Student: The binder covers a stretch of β-sheet and an adjoining loop on its target, a thioesterase from Gammaproteobacteria. It is a 70-residue minibinder that lays two helices across this surface.

The target sequence is: MDAERAERILQRLNASNRNTLMETIGISYTAVGEDFLEARMEIGPVVHQPMGILHGGASAALAESVGSAASALQLDLDRQFAVGMALDIQHLKSVRSGAVTARAEAIHLGRSTHLWDIRLRDEQDRTIAVSRLSMMVLDRSD

The starting binder is: GLMDRIREKFRPFREEHERASDRYLEKELAEAGSGEERDEARQRYNRDMAAMLEASGRMEAQELAQAARS

In silico complex, binder last:
């Protein structure tokens, strides 16, 4: 994928965040390729849990967002759509500030199923959570 | 019957997911450099499969309940 196409994709994805949860919690998409998508979320009060640590639910929302957007990029949305079936997430490390980067890489992009491996990292590139997202691919005639 | 049709709707998803997860686990085990890395790969696989089966079963039940009301 060339840089000009990647930039256009990211611009469209980020524009689509307007008036959504992603805008509210500060998710932006930062890199894309043929089988991956990256997103970033700054860590501040809007995504803190009461003790001032990144809320695990915000991490899960970031994982679901990047995986779902990655799936949408693989589809002809006039004819197909994908439904989030299952997200699992294992929280490995607490973080208070800075930013989280989530990278979704395709495990499988099939006719019925997309499966994404999603890794969340802090600004020191340490893994703070690991996740998998499975999406069921459906035809709009259903 | 109705339950059979609902099961058949989700069968391709479950079977494709399982094949993909199996293949990816084989890859991770082949690339693993330690017993700990192999254990972690198996744990990720187990969580993935458990989550998929639970979600698929829940969605089937929801569709059955909706169809029974109509």
């Amino acid at each position: 994928m060339d840089a000009e196409r990647a930039e256009r994709i990211l611009q469209r994805l980020n524009a689509s965040n307007r008036n959504t949860l992603m805008e509210t919690i500060g998710i932006s998409y930062t890199a894309v390729g043929e089988d991956f998508l990256e997103a970033r979320m700054e860590i501040g009060p809007v995504v803190h849990q009461p003790m001032g640590i990144l809320h695990g639910g915000a991490s899960a929302a970031l994982a679901e967002s990047v995986g779902s957007a990655a799936s949408a990029l693989q589809l002809d949305l006039d004819r197909q759509f994908a439904v989030g079936m299952a997200l699992d997430i294992q929280h490995l490390k607490s973080v208070r500030s800075g930013a989280v980067t989530a990278r979704a890489e395709a495990i499988h992009l099939g006719r019925s199923t997309h499966l994404w491996d999603i890794r969340l990292r802090d600004e020191q590139d340490r893994t703070i959570a690991v996740s998998r997202l499975s999406m069921m691919v459906l035809d709009r005639s259903d | 019957g109705l339950m059979d049709r609902i099961r058949e709707k989700f069968r391709p998803f479950r079977e494709e997911h399982e094949r993909a997860s199996d293949r990816y686990l084989e890859k991770e085990l082949a690339e693993a450099g330690s017993g700990e890395e192999r254990d972690e790969a198996r744990q990720r696989y187990n969580r993935d499969m458990a989550a998929m089966l639970e979600a698929s079963g829940r969605m089937e039940a929801q569709e059955l309940a909706q169809a029974a009301r109509s």

How is each mutant judged?

Tutor: Every verdict on binding comes from evaluating a predicted interface, so structures and outcomes alike are computed, not measured. Each mutant is compared with the parent sequence, the best design up to that point.

Student: Binder E54, on helix 2, has no steady contact with the target. What does E54→R do?

Tutor: The mutant ranks lower. R54 finds no steady partner either, while binder D48 loses its salt bridge to target R132 and its proximity to target D88. Any effect seems indirect.

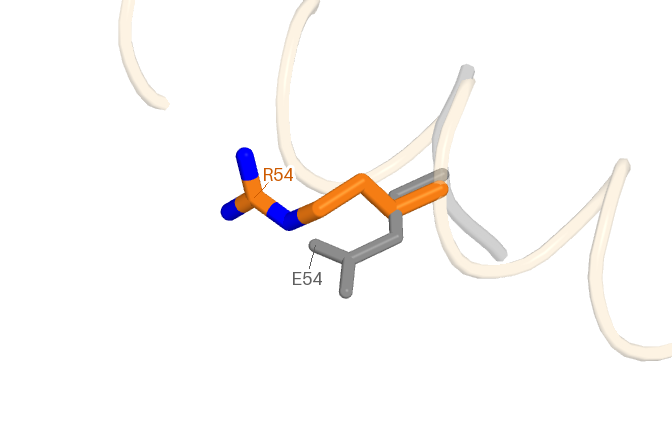
E54→R is shown with the old side chain gray and the new one orange; target residues, blue in close-ups, are too distant to appear here. In every panel, a dashed line is a polar contact in that particular model; the discussion ignores those that don't recur across predictions.

Student: On helix 1, binder P12 only grazes target S112 and T113. How does P12→A fare?

Tutor: It ranks higher and becomes the parent sequence. A12 just brushes S112, but binder E16 gains a hydrogen bond to that serine and binder S56 now meets target M85, though a few other contacts go. Proline disrupts helical hydrogen bonding, so alanine probably gives a more regular helix beside the target loop.

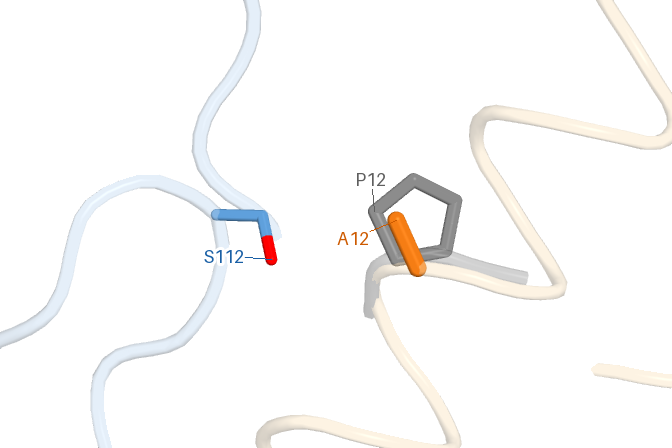
P12→A is shown beside target S112.

Student: Binder H17 rests against target T113 and L115. What about H17→R?

Tutor: That ranks far lower, and the binder can no longer be placed reliably. A long, charged side chain may fit poorly against these uncharged strand residues.

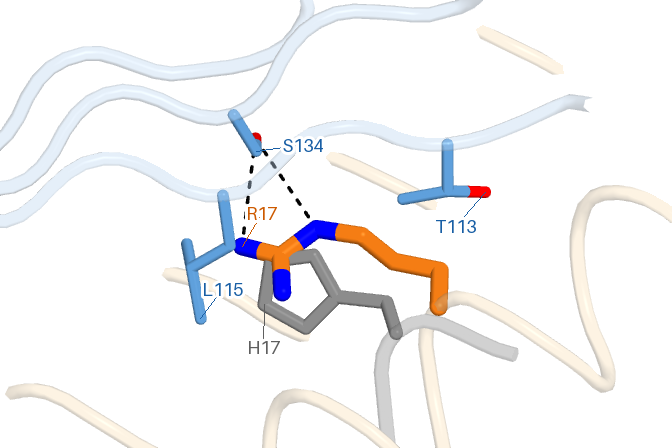
H17→R appears with target T113, L115 and S134.

Student: S56→D alters the binder serine that touches target M85. What happens?

Tutor: The ranking falls far lower, with no trustworthy model of the complex. Pressing a carboxylate against a nonpolar methionine is probably costly, and aspartate also suits helices poorly.

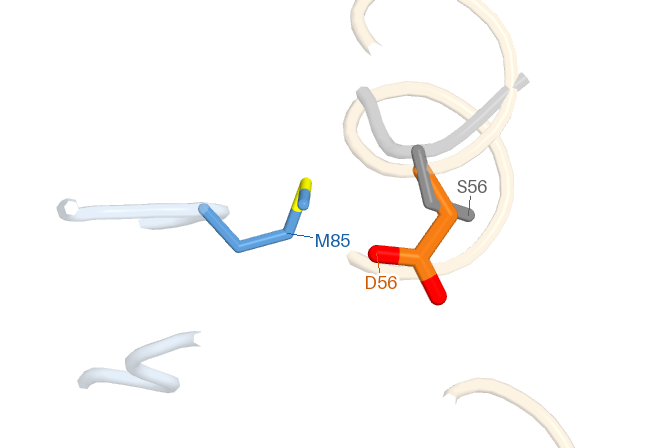
S56→D is laid onto the earlier design's pose beside target M85.

Student: Binder M59 also leans on target M85. How does M59→I compare?

Tutor: It ranks about level, so methionine stays. I59 still touches M85, which gains contact with binder F10 and loses it with binder A55. Either hydrophobic side chain appears adequate.

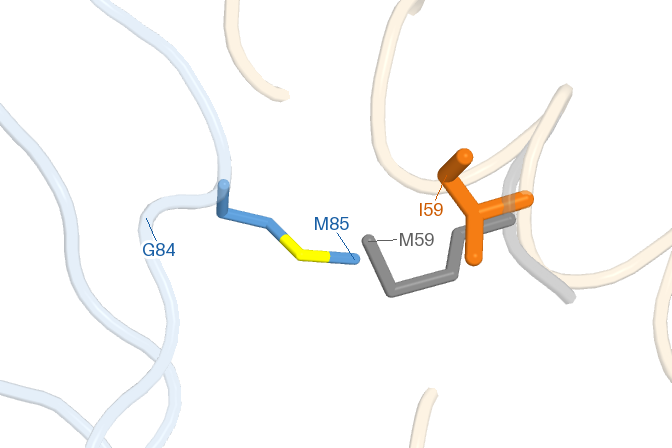
M59→I is drawn with target G84 and M85.

Student: And E40→R, where the binder's glutamate has no lasting target contact?

Tutor: The ranking is essentially unchanged, and E40 is kept. Arginine makes no lasting contact either, which probably explains why reversing the charge matters so little here.

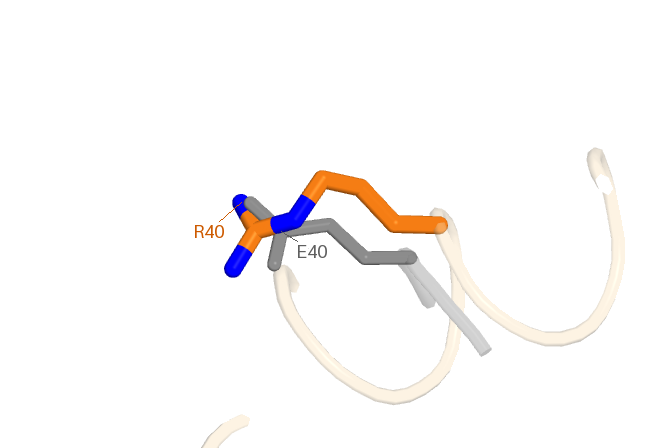
E40→R is shown with no target residue near enough to draw.

Student: In the parent sequence, binder A55 sits against target M85. What comes of A55→V?

Tutor: Valine ranks lower. It keeps that contact, but neighboring binder S56 loses its own with M85. The branched side chain may crowd a spot where helix 2 runs close to the sheet.

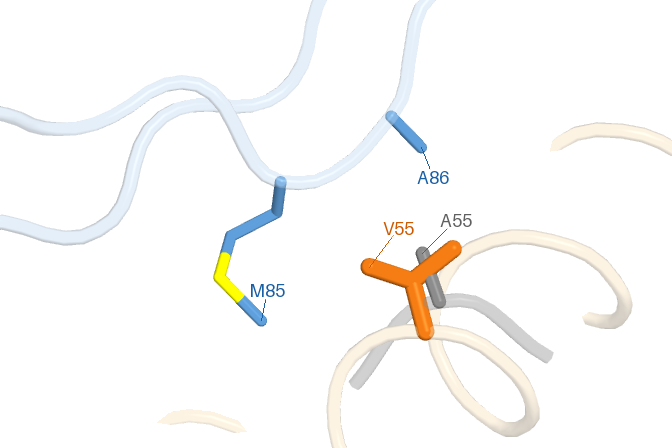
A55→V appears beside target M85 and A86.

Student: Binder E28 forms a salt bridge with target R132. How does E28→F do?

Tutor: It ranks lower than the parent sequence. F28 has no steady target contact, and binder R47 and D48 lose packing against target D88, Q90 and R132. Removing a polar partner for R132 seems to loosen this end of the interface.

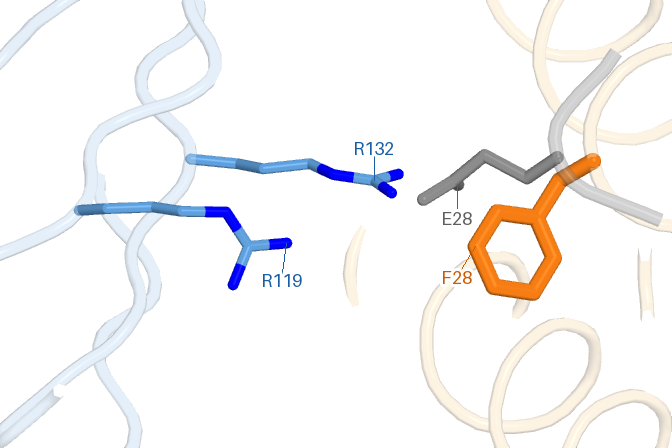
E28→F is shown with target R119 and R132.

Student: Binder Y24 lies against target I107 and R132. What if Y24→F removes its hydroxyl?

Tutor: The two rank about equally, and tyrosine remains. F24 touches the same residues, suggesting that the ring does the work.

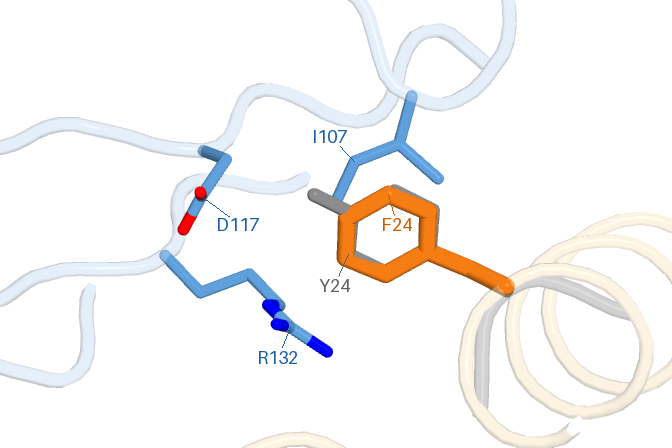
Y24→F is drawn among target I107, D117 and R132.

Student: Binder A20 contacts target H108. What is the result of A20→L?

Tutor: This mutant ranks far lower and has no dependable placement on the target. The likely reason is that the space against H108 is too tight for leucine.

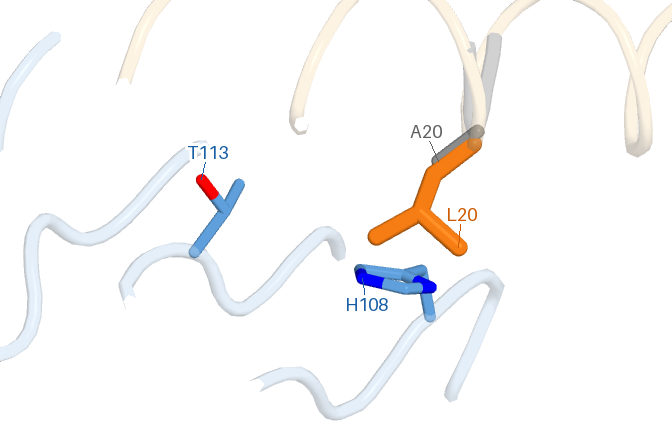
A20→L is overlaid on the earlier design's pose with target H108 and T113.

Student: Back at binder Y24, next to target I107 and R132, what does Y24→K give?

Tutor: A far lower ranking, with the binding arrangement left uncertain. Lysine removes the flat ring and would put a positive charge near R132, and either could be responsible.

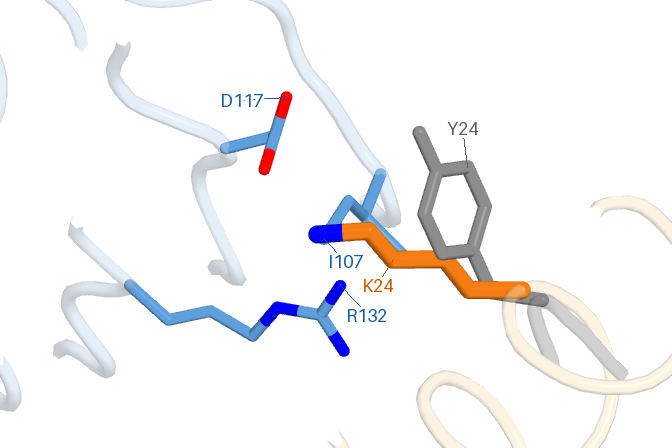
Y24→K is placed on the earlier design's pose near target I107, D117 and R132.

Student: Binder E16 hydrogen-bonds to target H108 and S112 and to the backbone of R111 and S112, and also touches G110 and T113. How about E16→M?

Tutor: Methionine ranks far lower, and no convincing bound arrangement emerges. It cannot reproduce the carboxylate's hydrogen bonds, which probably anchor helix 1 to the loop.

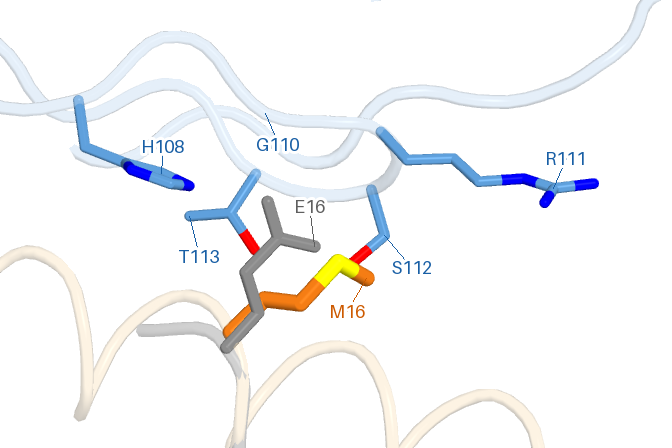
E16→M is laid onto the earlier design's pose with target H108, G110, R111, S112 and T113.

Student: H17→W puts a larger ring where the binder's histidine meets target T113 and L115. Where does it land?

Tutor: Lower than the parent sequence. W17 keeps both contacts and adds a hydrogen bond to target S134, while binder D48 regains its salt bridge to target R132 but nears the like-charged target D88. The contacts don't clearly explain the drop, though tryptophan and arginine may both be too large here.

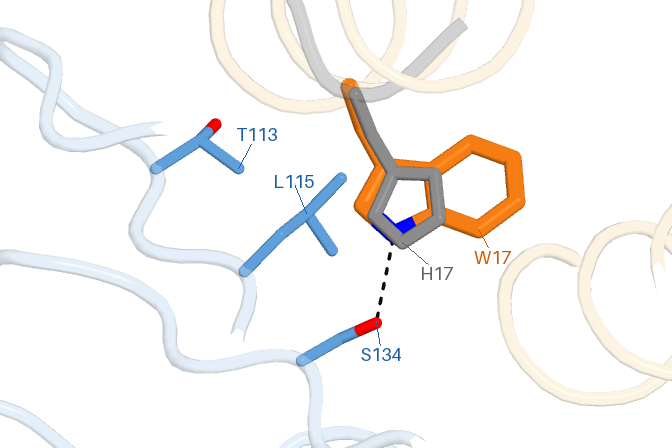
H17→W is shown against target T113, L115 and S134.

Student: What happens with A20→D, at the binder alanine facing target H108?

Tutor: It ranks far lower, leaving the binder's position in doubt. Since a nonpolar and a charged replacement both fare badly, limited room is the simplest inference.

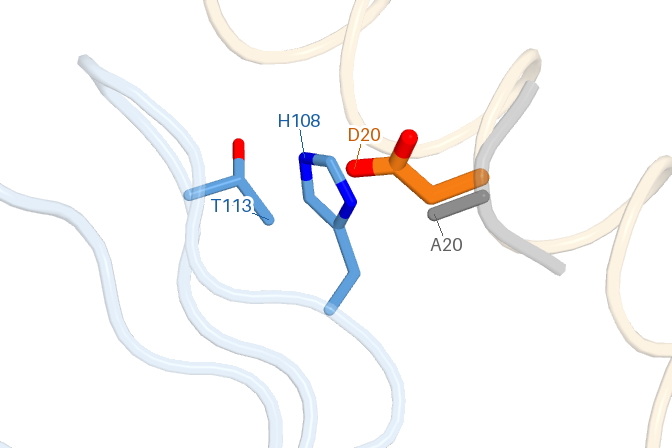
A20→D appears with target H108 and T113.

Student: Binder K9 lies along target M136. What does K9→F do?

Tutor: The mutant comes out far lower. F9 reaches both M136 and target L138, and some packing is added elsewhere, but binder F13 loses its backbone hydrogen bond to target T113. Helix 1 may shift unfavorably, although the contacts hardly account for so large a fall.

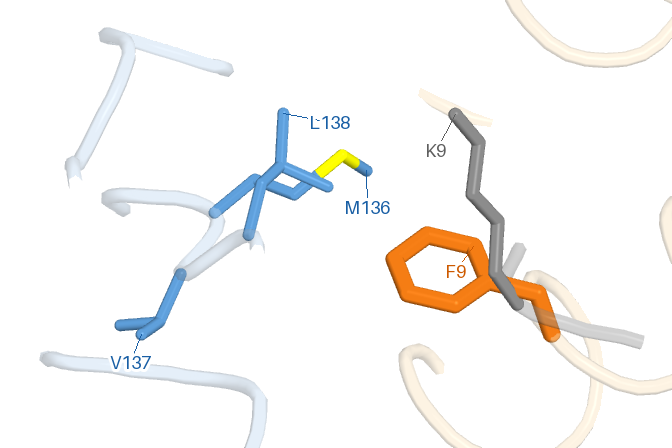
K9→F is drawn beside target M136, V137 and L138.

Student: In the parent sequence, binder D48 touches target R132 without a salt bridge. How does D48→L rank?

Tutor: Higher, so it joins A12 in the parent sequence. L48 contacts target A86 as well as R132. Binder H17 gains a hydrogen bond to target S134, and binder F13 and R44 gain packing against target S112 and R132 respectively, while binder M59 leaves target M85. Leucine probably covers the sheet better, and it removes a negative charge near target D88.

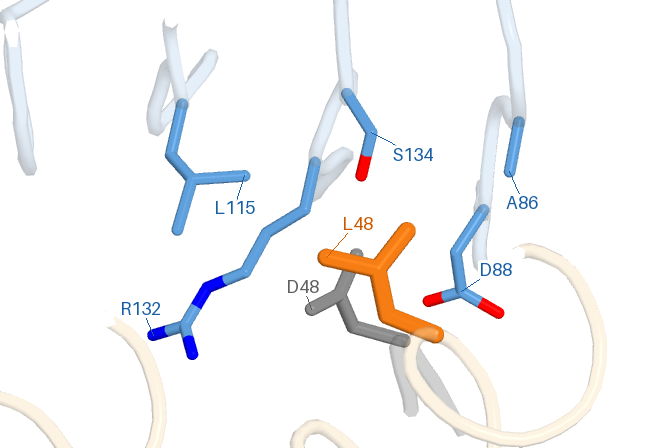
D48→L is shown among target A86, D88, L115, R132 and S134.

Student: E28→Q neutralizes the binder glutamate that pairs with target R132. What follows?

Tutor: The ranking holds about steady, and E28 stays. Q28 hydrogen-bonds to R132 in place of the salt bridge. Set beside phenylalanine, this suggests that a polar partner matters more than a full charge.

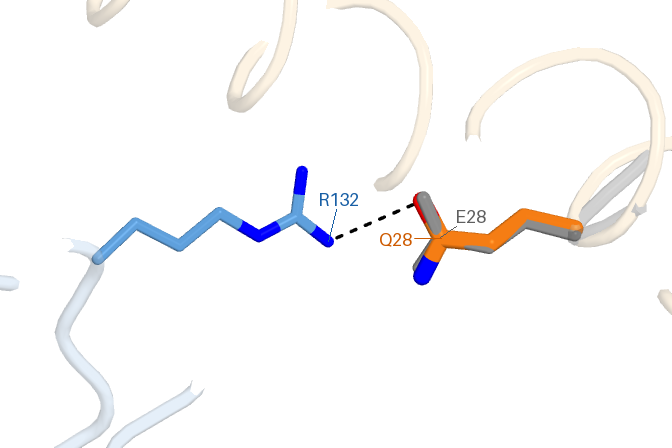
E28→Q appears next to target R132.

Student: And Y24→H, changing the binder ring that rests on target I107 and R132?

Tutor: It ranks roughly the same, so the parent sequence is unchanged. H24 keeps the I107 contact but no longer reaches R132. With phenylalanine also tolerated and lysine not, a flat ring against I107 looks like the shared requirement.

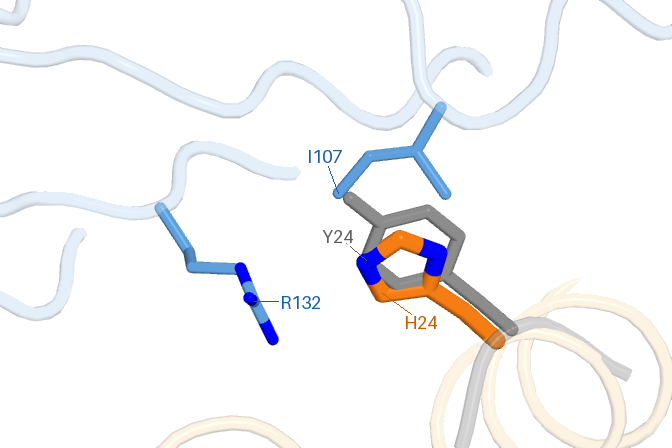
Y24→H is drawn with target I107 and R132.

Student: Binder E16 has those hydrogen bonds to target H108, S112 and the loop backbone. What does E16→H do?

Tutor: Histidine ranks far lower. Of that network, H16 retains only a hydrogen bond to S112, and binder F13 and R44 lose some packing. As with methionine, the inference is that the loop needs glutamate's reach and its ability to accept several hydrogen bonds at once.

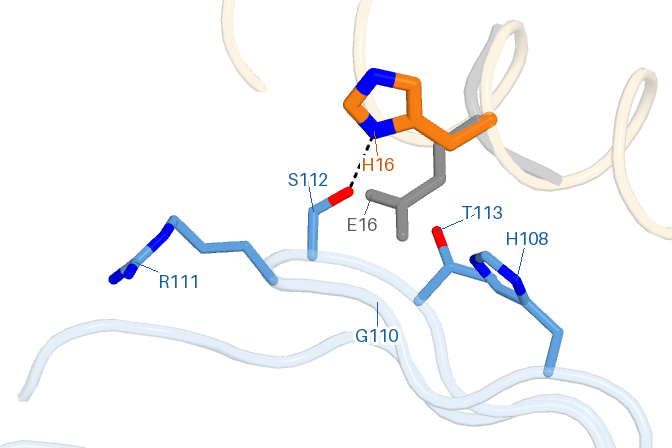
E16→H is shown with target H108, G110, R111, S112 and T113.

Student: Which design is best overall?

Tutor: The one carrying P12→A and D48→L. It ranks far higher than the starting binder, and its interface is predicted with confidence.

Its sequence is: GLMDRIREKFRAFREEHERASDRYLEKELAEAGSGEERDEARQRYNRLMAAMLEASGRMEAQELAQAARS

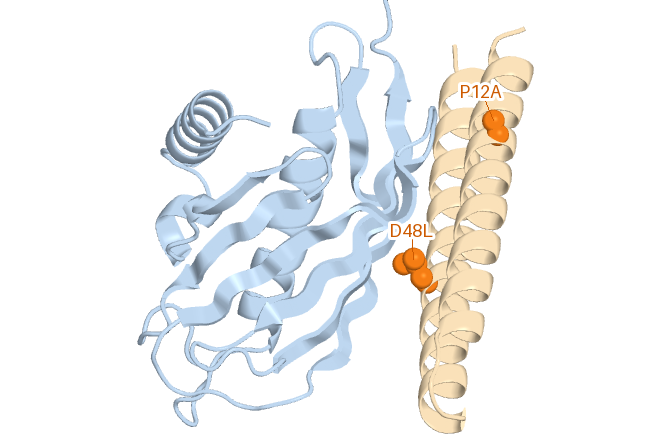
The whole final complex is shown with the target pale blue, the binder pale orange, and the side chains from P12→A and D48→L as orange spheres.

Student: So what does this target want from a binder?

Tutor: On helix 1, the predictions favor glutamate at 16 to hydrogen-bond with target H108 and the R111–S112 loop, histidine at 17 against target T113, L115 and S134, and a small alanine at 20 facing H108. They also favor an aromatic ring at 24 on target I107, glutamate or glutamine at 28 for target R132, and alanine over proline at 12. Binder K9, F10 and F13 cover the hydrophobic patch around target M136, though no mutant tests the two phenylalanines.

On helix 2, they favor leucine over aspartate at 48, against target A86 and R132, and the small A55 and S56 beside target M85. Binder R47 forms a salt bridge with target D88, also untested, while positions 40 and 59 tolerate the replacements tried.

The predictions disfavor losing the carboxylate at 16, added bulk at 17, 20 or 55, lysine at 24, aspartate at 56 and arginine at 54. They also disfavor phenylalanine at 9 or 28, so added hydrophobicity is expected to help binding only where it fits the surface and leaves the key polar contacts intact.